The target is 3-hydroxyacyl-[acyl-carrier-protein] dehydratase FabZ.

Target sequence: MSESHAPVMDIQQIMKLLPHRYPFLLIDRVIDVDPKQRIVCLKNVTANEPHFTGHFPDYPLMPGVLIVEAIAQAGGCLLLNEIPDRENKLMVFTGIDGAKFRRPVTPGDQLRIEVTVLQWRSRAVKMHGVATVDGKVACEATVMCQLVPRPTAPAAAPTTPAAPTTVGESNPQQDATALPEAAV

Starting minibinder: SKREEIKREQEKIMKKLLEKLSEMSGHELSNKEILKIMKMFNLFFSGYTEENLKEMKKYFKEVFG

This is the structural model for those sequences.
């Protein structure tokens, strides 16, 4: 019995849901969705990721907290996909319970991240995530989050990191329009 | 501009975060510390404000000293 890795959401669709960008966007594909109940995502772990530049160059391990962050991003895809005005919302994590790190994750591994909803209340969701490599649990955690209104965006969310207009309080009349458009 | 300066400061903090994380495994952090790191990710992607930058600096110091 085999699981298809064909995307239900590809990277471009994920980027429309999540504000995260390189090098902090960790989810590569969504391969299964049961609305409001469950999502399965993939994260390919590669040797060129910036969190492998630490003091252990001959022993690259994916930091456990980043595996939990990947679980959170998968949960974010599940939640935000149900929200029509998601551009005006932020997902805020309010708690973590039972984070367990069971096996090391190294370059060449593919994390299969399954997130299931434990409780879905009007503005708060509790979810359990399990990340596996080759069918064996590497990490699991329960996360709690809320959807809150997005504060006034300075330039343009979710493209803010790529093309913020330099509208600062020190130079409200900045009009170097040609360069900012070209730099974006 | 002030927002561009804040953006650069927030990016520097996140680069430092990645460096710290590359030196450790997940079992070195408590659930509370993990949550603070996840909140730093949320703040970084919620906008370039002095308030967000201040909160990111606070969480970084609380986790790593």
């Amino acid at each position: 019995m085999s699981e298809s890795h064909a995307p239900v959401m590809d990277i471009q669709q994920i980027m429309k849901l999540l504000p995260h960008r390189y090098p902090f966007l960790l989810i590569d594909r969504v391969i299964d969705v049961d609305p409001k109940q469950r999502i399965v995502c993939l994260k390919n772990v590669t040797a060129n990721e910036p969190h492998f530049t630490g003091h252990f160059p001959d022993y690259p391990l994916m930091p456990g907290v980043l595996i939990v962050e990947a679980i959170a991003q998968a949960g974010g895809c599940l939640l935000l996909n149900e929200i029509p005005d998601r551009e005006n919302k932020l997902m805020v994590f309010t708690g973590i319970d039972g984070a367990k790190f069971r096996r090391p994750v190294t370059p060449g591994d593919q994390l299969r991240i399954e997130v299931t909803v434990l409780q879905w209340r009007s503005r708060a969701v509790k979810m359990h995530g399990v990340a596996t490599v080759d069918g064996k649990v590497a990490c699991e955690a329960t996360v709690m989050c809320q959807l809150v209104p997005r504060p006034t965006a300075p330039a343009a969310a979710p493209t803010t990191p790529a093309a913020p207009t330099t509208v600062g309080e020190s130079n409200p009349q900045q009009d170097a329009t040609a360069l900012p458009e070209a730099a974006v | 501009s002030k927002r561009e300066e804040i953006k650069r400061e927030q990016e520097k903090i996140m680069k430092k975060l990645l460096e710290k994380l590359s030196e450790m495994s997940g079992h070195e952090l408590s659930n509370k510390e993990i949550l603070k790191i996840m909140k730093m990710f949320n703040l970084f992607f919620s906008g370039y404000t002095e308030e967000n930058l201040k909160e990111m600096k606070k969480y970084f110091k609380e986790v790593f000293g």

All structures and binding outcomes here are computed predictions, with no measurements behind them.

## Step 1: E23H

Does E23H affect how the binder binds FabZ?

Prediction: It seems to, and binding improves. In the binder's first helix, Glu23 rests against target His55, while His23 also reaches Gly54. A ring may fit this target loop better than a flexible acid. The edit enters the working design, the best version so far.

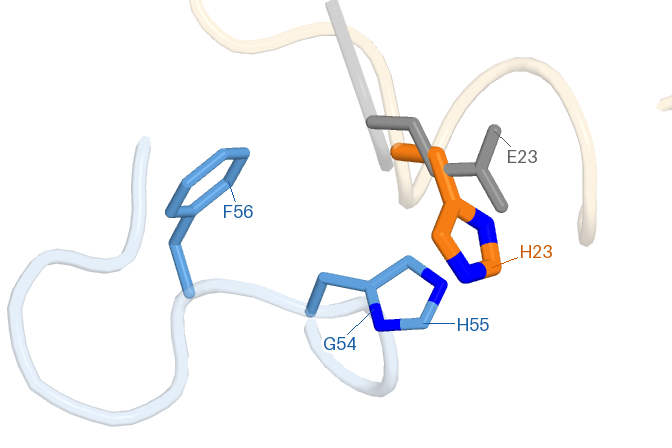
E23H beside target Gly54, His55 and Phe56, with the old side chain gray, the new one orange and target residues blue. In every panel, a dashed line is a polar contact in that particular model; the description keeps to bonds found in a majority of the models.

## Step 2: H27N

How should H27N compare with the working design?

Prediction: Binding is likely comparable. Histidine and asparagine in this binder loop both touch target Phe101, suggesting the ring is dispensable. The working design keeps His27.

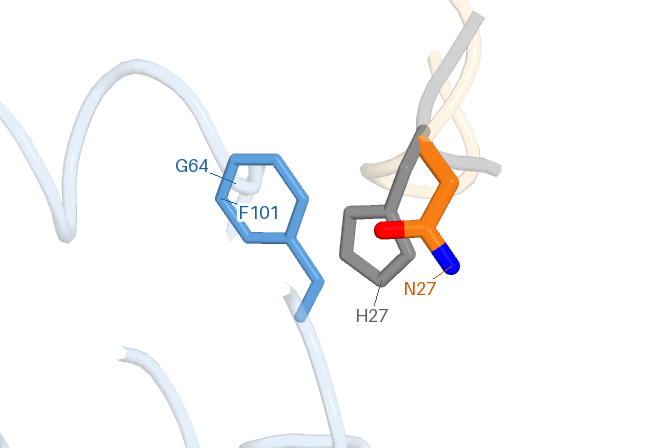
H27N near target Gly64 and Phe101.

## Step 3: L29H/F41L/F45Q/S46N

What does L29H/F41L/F45Q/S46N do to affinity?

Prediction: It leaves it about unchanged. Binder position 29 loses target Val65, position 41 loses Leu66, and position 45 keeps only His20, while position 46 stays on Leu90. The binder shifts, and its Asn42 gains target Phe93. The contacts don't explain why the losses cost so little. None of the edits is kept.

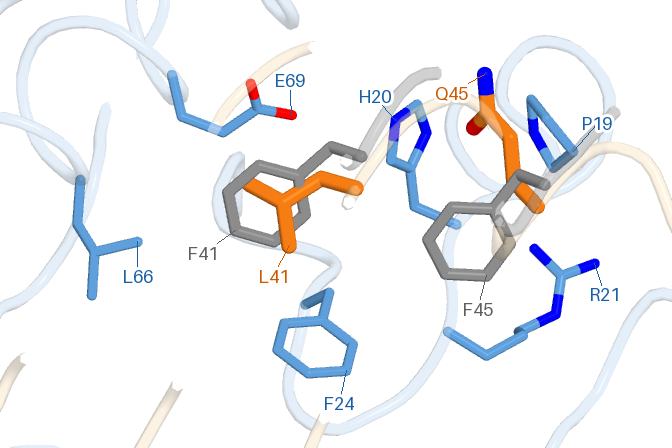
F45Q and F41L among target Pro19, His20, Phe24, Leu66 and Glu69.

## Step 4: L18Y/S25Q/N31I/G47A

Does L18Y/S25Q/N31I/G47A affect binding?

Prediction: Apparently so, and binding weakens. Binder Tyr18 adds a hydrogen bond to the target's Pro23 backbone, Ile31 settles on target Ile96 and Ala99, and Ala47 reaches target Pro151. Binder Gln25 only grazes the surface. The added contacts come with a shifted, perhaps poorer fit, though this step cannot single out a culprit. The set is dropped.

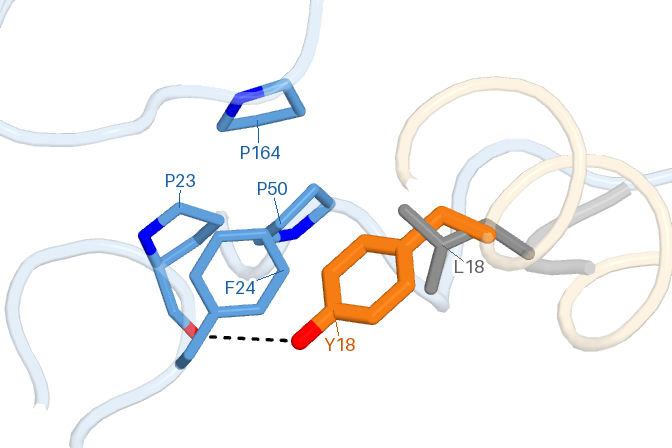
L18Y with target Pro23, Phe24, Pro50 and Pro164.

## Step 5: S46L

What is the expected outcome of S46L?

Prediction: Binding is likely impaired relative to the working design. At the end of the binder's second helix, leucine meets target Leu90 just as serine does. It finds no new partner and the binder moves, so the greasy bulk may be awkward here. Ser46 stays.

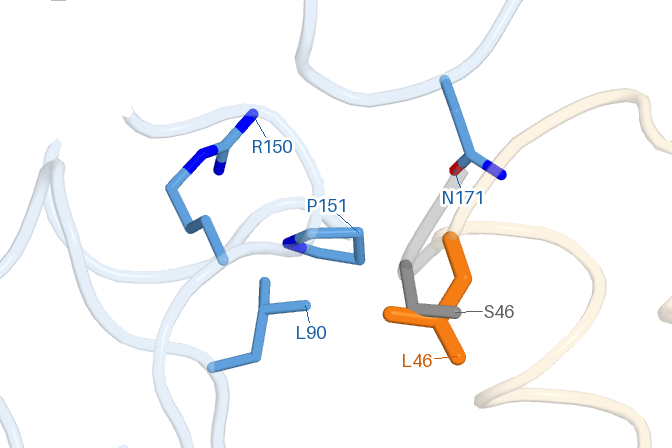
S46L near target Leu90, Arg150, Pro151 and Asn171.

## Step 6: F41Q

What does F41Q do to affinity for FabZ?

Prediction: It lowers it. Phe41, in the binder's second helix, lies against target Phe24, Leu66 and Glu69. Glutamine loses Leu66, and binder Phe44 comes off target Phe24. A polar amide probably suits this largely oily patch poorly. The edit is discarded.

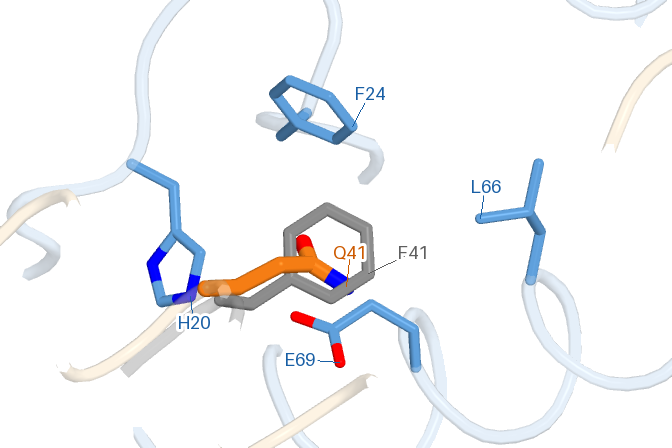
F41Q among target His20, Phe24, Leu66 and Glu69.

## Step 7: M38K

Does M38K change how the binder binds?

Prediction: It seems to, and binding weakens sharply. Met38, in the binder's second helix, nestles among target Val68, Phe93 and Ile96. The lysine variant cannot be placed reliably, so its contacts are unknown, but burying a charge among these hydrophobic residues is plausibly costly. Met38 stays.

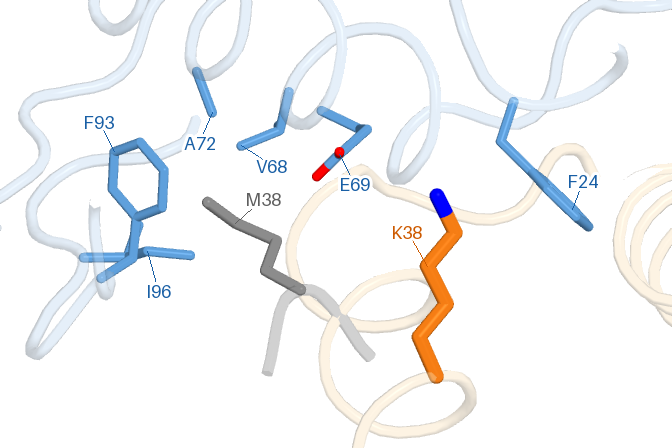
M38K laid onto the earlier design's pose, near target Val68, Glu69, Phe93 and Ile96.

## Step 8: F41I

How should F41I fare against the working design?

Prediction: Binding is likely improved. Isoleucine keeps target Phe24 and Glu69 and gives up Leu66, and binder Phe44 again leaves Phe24. That much matches glutamine, but now binder Leu17 gains target Phe24 and binder Leu18 gains target Pro23. A compact hydrophobic side chain may suit the patch while letting the first helix pack better. F41I is carried forward.

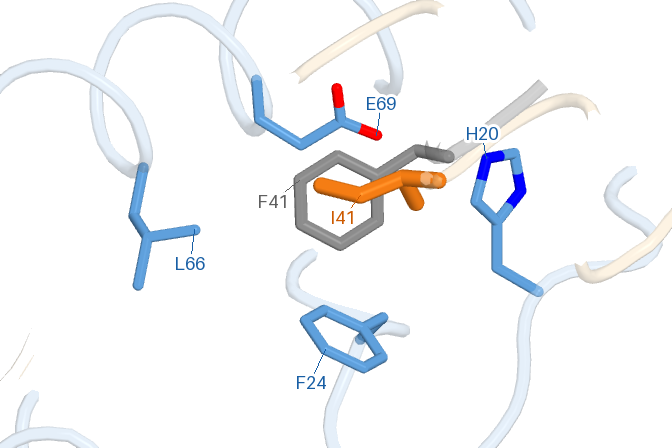
F41I among target His20, Phe24, Leu66 and Glu69.

## Step 9: N42S

What happens to affinity with N42S?

Prediction: It stays about the same. Serine preserves the hydrogen bond from binder Asn42 to the backbone of target Met91, so either small polar residue seems able to serve this strand. Asn42 remains.

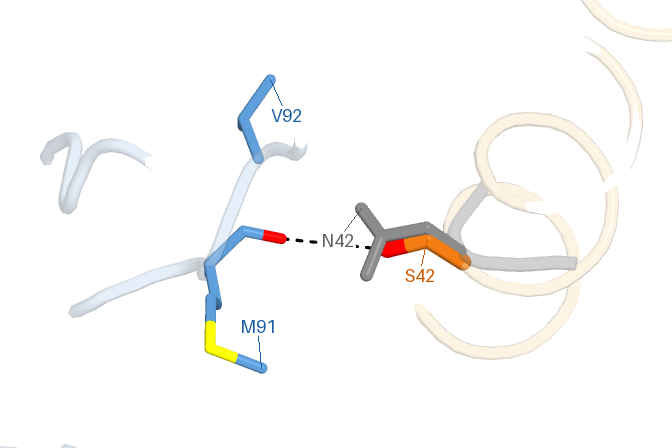
N42S beside target Met91 and Val92.

## Step 10: N31Y

Does N31Y have an effect on binding?

Prediction: It appears to, and binding weakens greatly. Asn31, early in the binder's second helix, only brushes target residues Ile96 to Ala99. Tyrosine presses on Ile96 and Asp97 and hydrogen-bonds to the Ile96 backbone. These gains don't explain the loss, though the binder shifts, possibly to accommodate the ring. The edit is dropped.

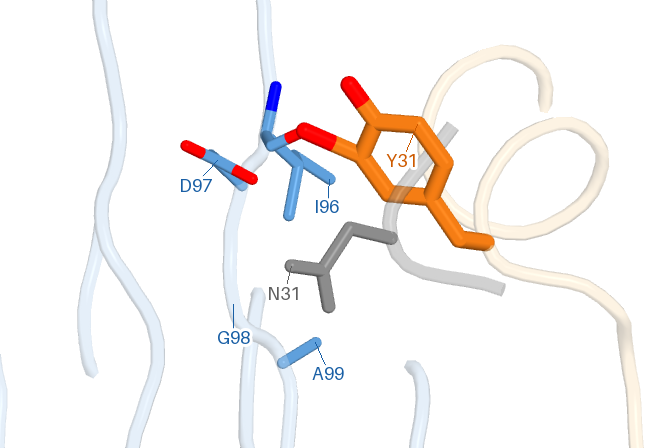
N31Y along target Ile96, Asp97, Gly98 and Ala99.

## Step 11: L18Y

What should we expect from L18Y alone?

Prediction: Binding is likely impaired. Binder Leu18 sits on target Pro23, Phe24 and Pro50. Tyrosine hydrogen-bonds to the Pro23 backbone and trades Pro50 for His51, but the binder moves and its Leu17 loses target Phe24. The larger ring may disrupt packing, which could also contribute to step 4. Leu18 stays.

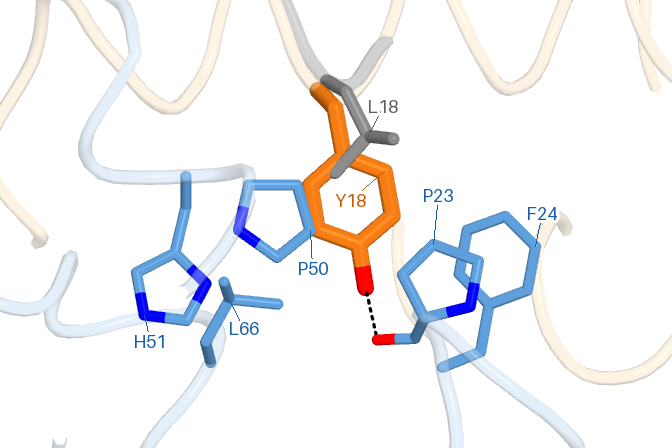
L18Y with target Pro23, Phe24, Pro50 and His51.

## Step 12: H27M

What does H27M do to affinity?

Prediction: It leaves it essentially unchanged. Methionine loses the contact that binder His27 makes with target Phe101, suggesting that this contact contributes little. The edit is not kept.

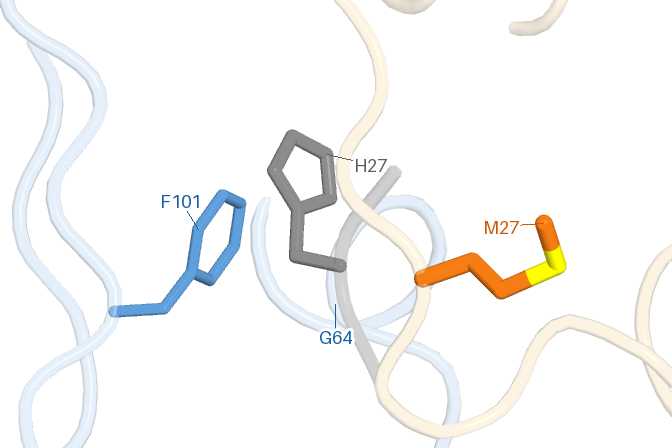
H27M near target Gly64 and Phe101.

## Step 13: S22H/H27Y/M38E/F45L

Does S22H/H27Y/M38E/F45L alter binding?

Prediction: It seems to, and binding becomes far weaker. The original residues touch target His51, Phe101, Phe93 and Ile96, and the loop around His20, while the variant has no trustworthy bound arrangement. A charge at binder position 38 is a natural suspect after step 7, but the other edits may share the blame. All are discarded.

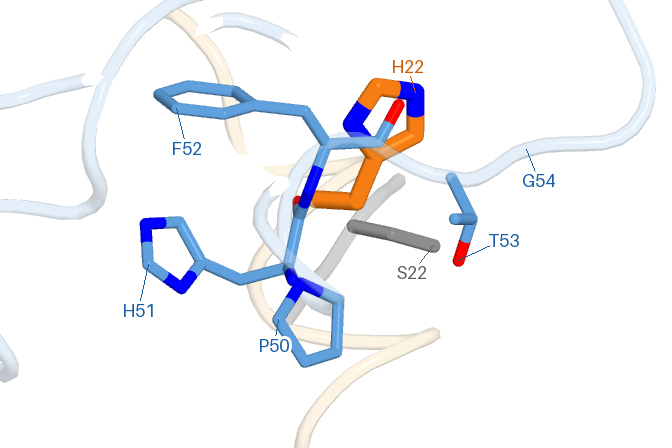
S22H beside target Pro50, His51, Phe52, Thr53 and Gly54.

## Step 14: G26Q/H27G/I37V/E55L

How should G26Q/H27G/I37V/E55L compare with the working design?

Prediction: Binding is likely improved. In the binder's loop, Gly26 has no lasting contact, whereas Gln26 lies against target Gly64, Ile67, Phe101 and Pro104 and hydrogen-bonds to the backbones of Arg103 and Val105. The binder repositions, and its Ser25 forms a backbone-to-backbone hydrogen bond with target Gly64.

Binder Gly27 only skims target Phe101, Val37 retains target Val65, and Leu55 makes no steady contact. The newly anchored loop is a plausible explanation, though no edit is tested alone. The whole set is carried forward.

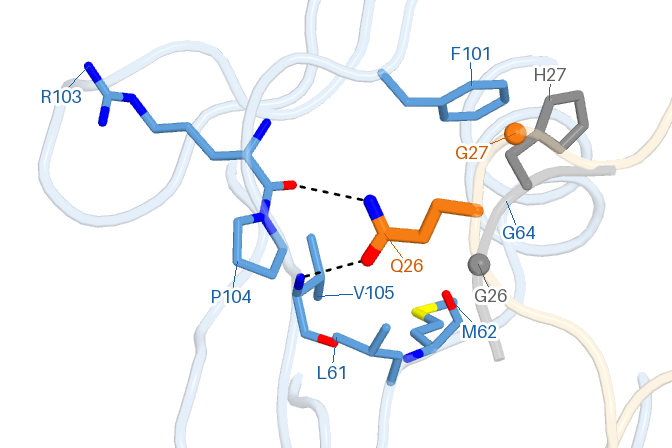
G26Q and H27G, with the old binder laid onto the new pose, near target Gly64, Phe101, Arg103, Pro104 and Val105.

## Step 15: K12W

What does K12W do to affinity for the target?

Prediction: It makes little difference. The binder shifts, but neither side chain at this first-helix position steadily touches FabZ, so tryptophan presumably has nothing to grip. Lys12 remains.

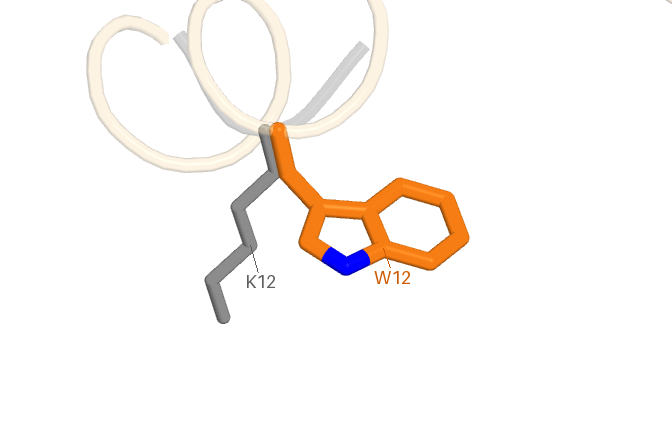
K12W, with no target residue close enough to draw.

## Step 16: Y48K

Does Y48K affect binding?

Prediction: It doesn't appear to. Tyr48, in a binder loop, just grazes target Ala163. With lysine the binder moves and that apparently minor contact disappears. The working design keeps Tyr48.

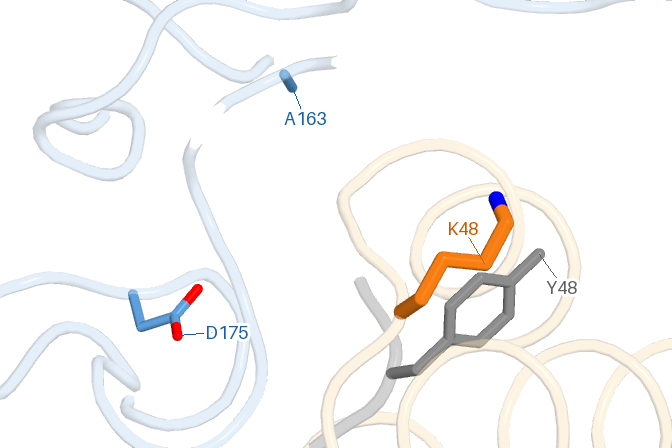
Y48K near target Ala163 and Asp175.

## Step 17: K7S

What is the expected outcome of K7S?

Prediction: Binding is likely comparable to the working design. Binder Lys7 only brushes Ala178 near the target's C-terminus. Serine loses that touch as the binder shifts, suggesting it matters little. The edit is left out.

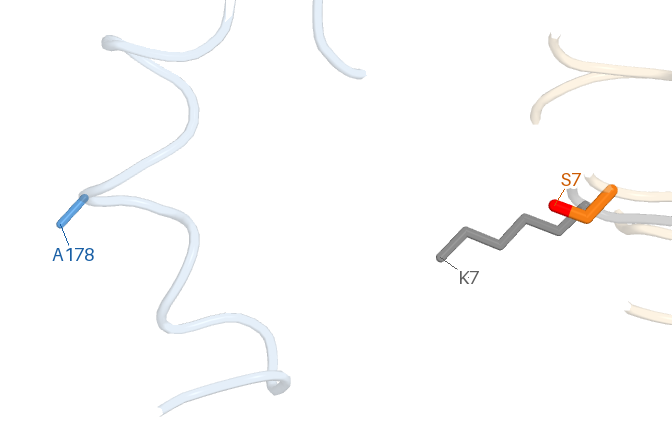
K7S near target Ala178.

## Step 18: M38K

What does M38K do to affinity in the current working design?

Prediction: It lowers it. Binder Met38 rests on target Phe93 and Ile96. Lysine keeps Phe93, loses Ile96, and reaches Ala72 and Glu69, forming a salt bridge with the latter. The shifted binder also gains hydrogen bonds from Asn31 to the target's Ala99 backbone and from Asn42 to target His20. These polar gains apparently cannot repay burying a charge and losing methionine's packing. Met38 stays.

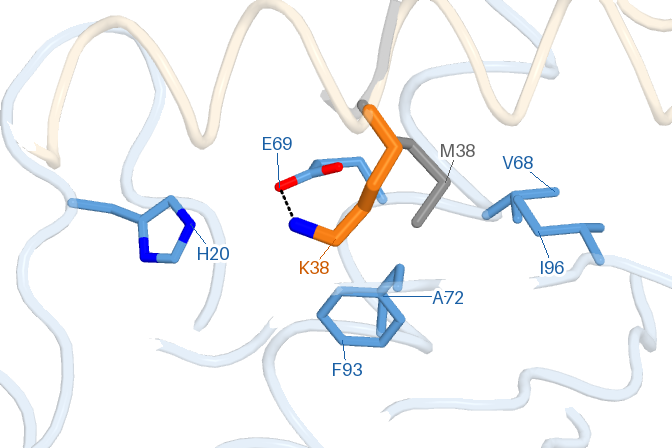
M38K among target Glu69, Ala72, Phe93 and Ile96.

## What FabZ wants from a binder

The best design comes from step 14 and carries E23H/G26Q/H27G/I37V/F41I/E55L. It is predicted to bind far better than the start, with a confidently modelled interface.

Final sequence: SKREEIKREQEKIMKKLLEKLSHMSQGELSNKEILKVMKMINLFFSGYTEENLKLMKKYFKEVFG

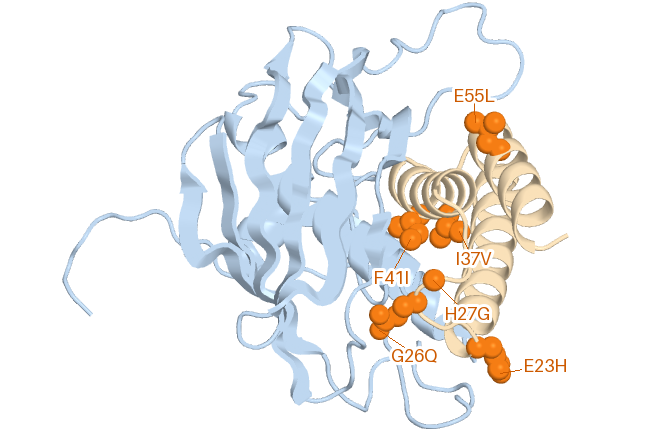
The final complex, with the target pale blue, the binder pale orange and side chains that differ from the start as orange spheres.

The predictions favor a hydrophobic face built from two helices. On the first, binder Met14, Leu18 and Leu21 cover the target around Phe24, Pro50 and Val65. On the second, binder Ile34, Leu35, Val37 and Met38 cover target Val65, Val68 and the strand from Phe93 to Ile96, while binder Ile41 and Phe45 meet target Phe24. Methionine is favored over lysine at position 38, leucine over tyrosine at 18, and compact, nonpolar isoleucine over phenylalanine or glutamine at 41.

Around that core, they favor histidine at binder position 23 and polar groups that reach the target's backbone: asparagine or serine at 42, and the loop containing Ser25, Gln26 and Gly27, whose benefit is seen only as part of a combined change. Binder positions 7, 12, 27 and 48 tolerate the single edits tried.

The predictions argue against a charge at binder position 38, tyrosine at 18 or 31, glutamine at 41 and leucine at 46. Several of these add a hydrogen bond or salt bridge and still weaken modelled binding, so a new contact seems worthwhile only when the surrounding fit survives.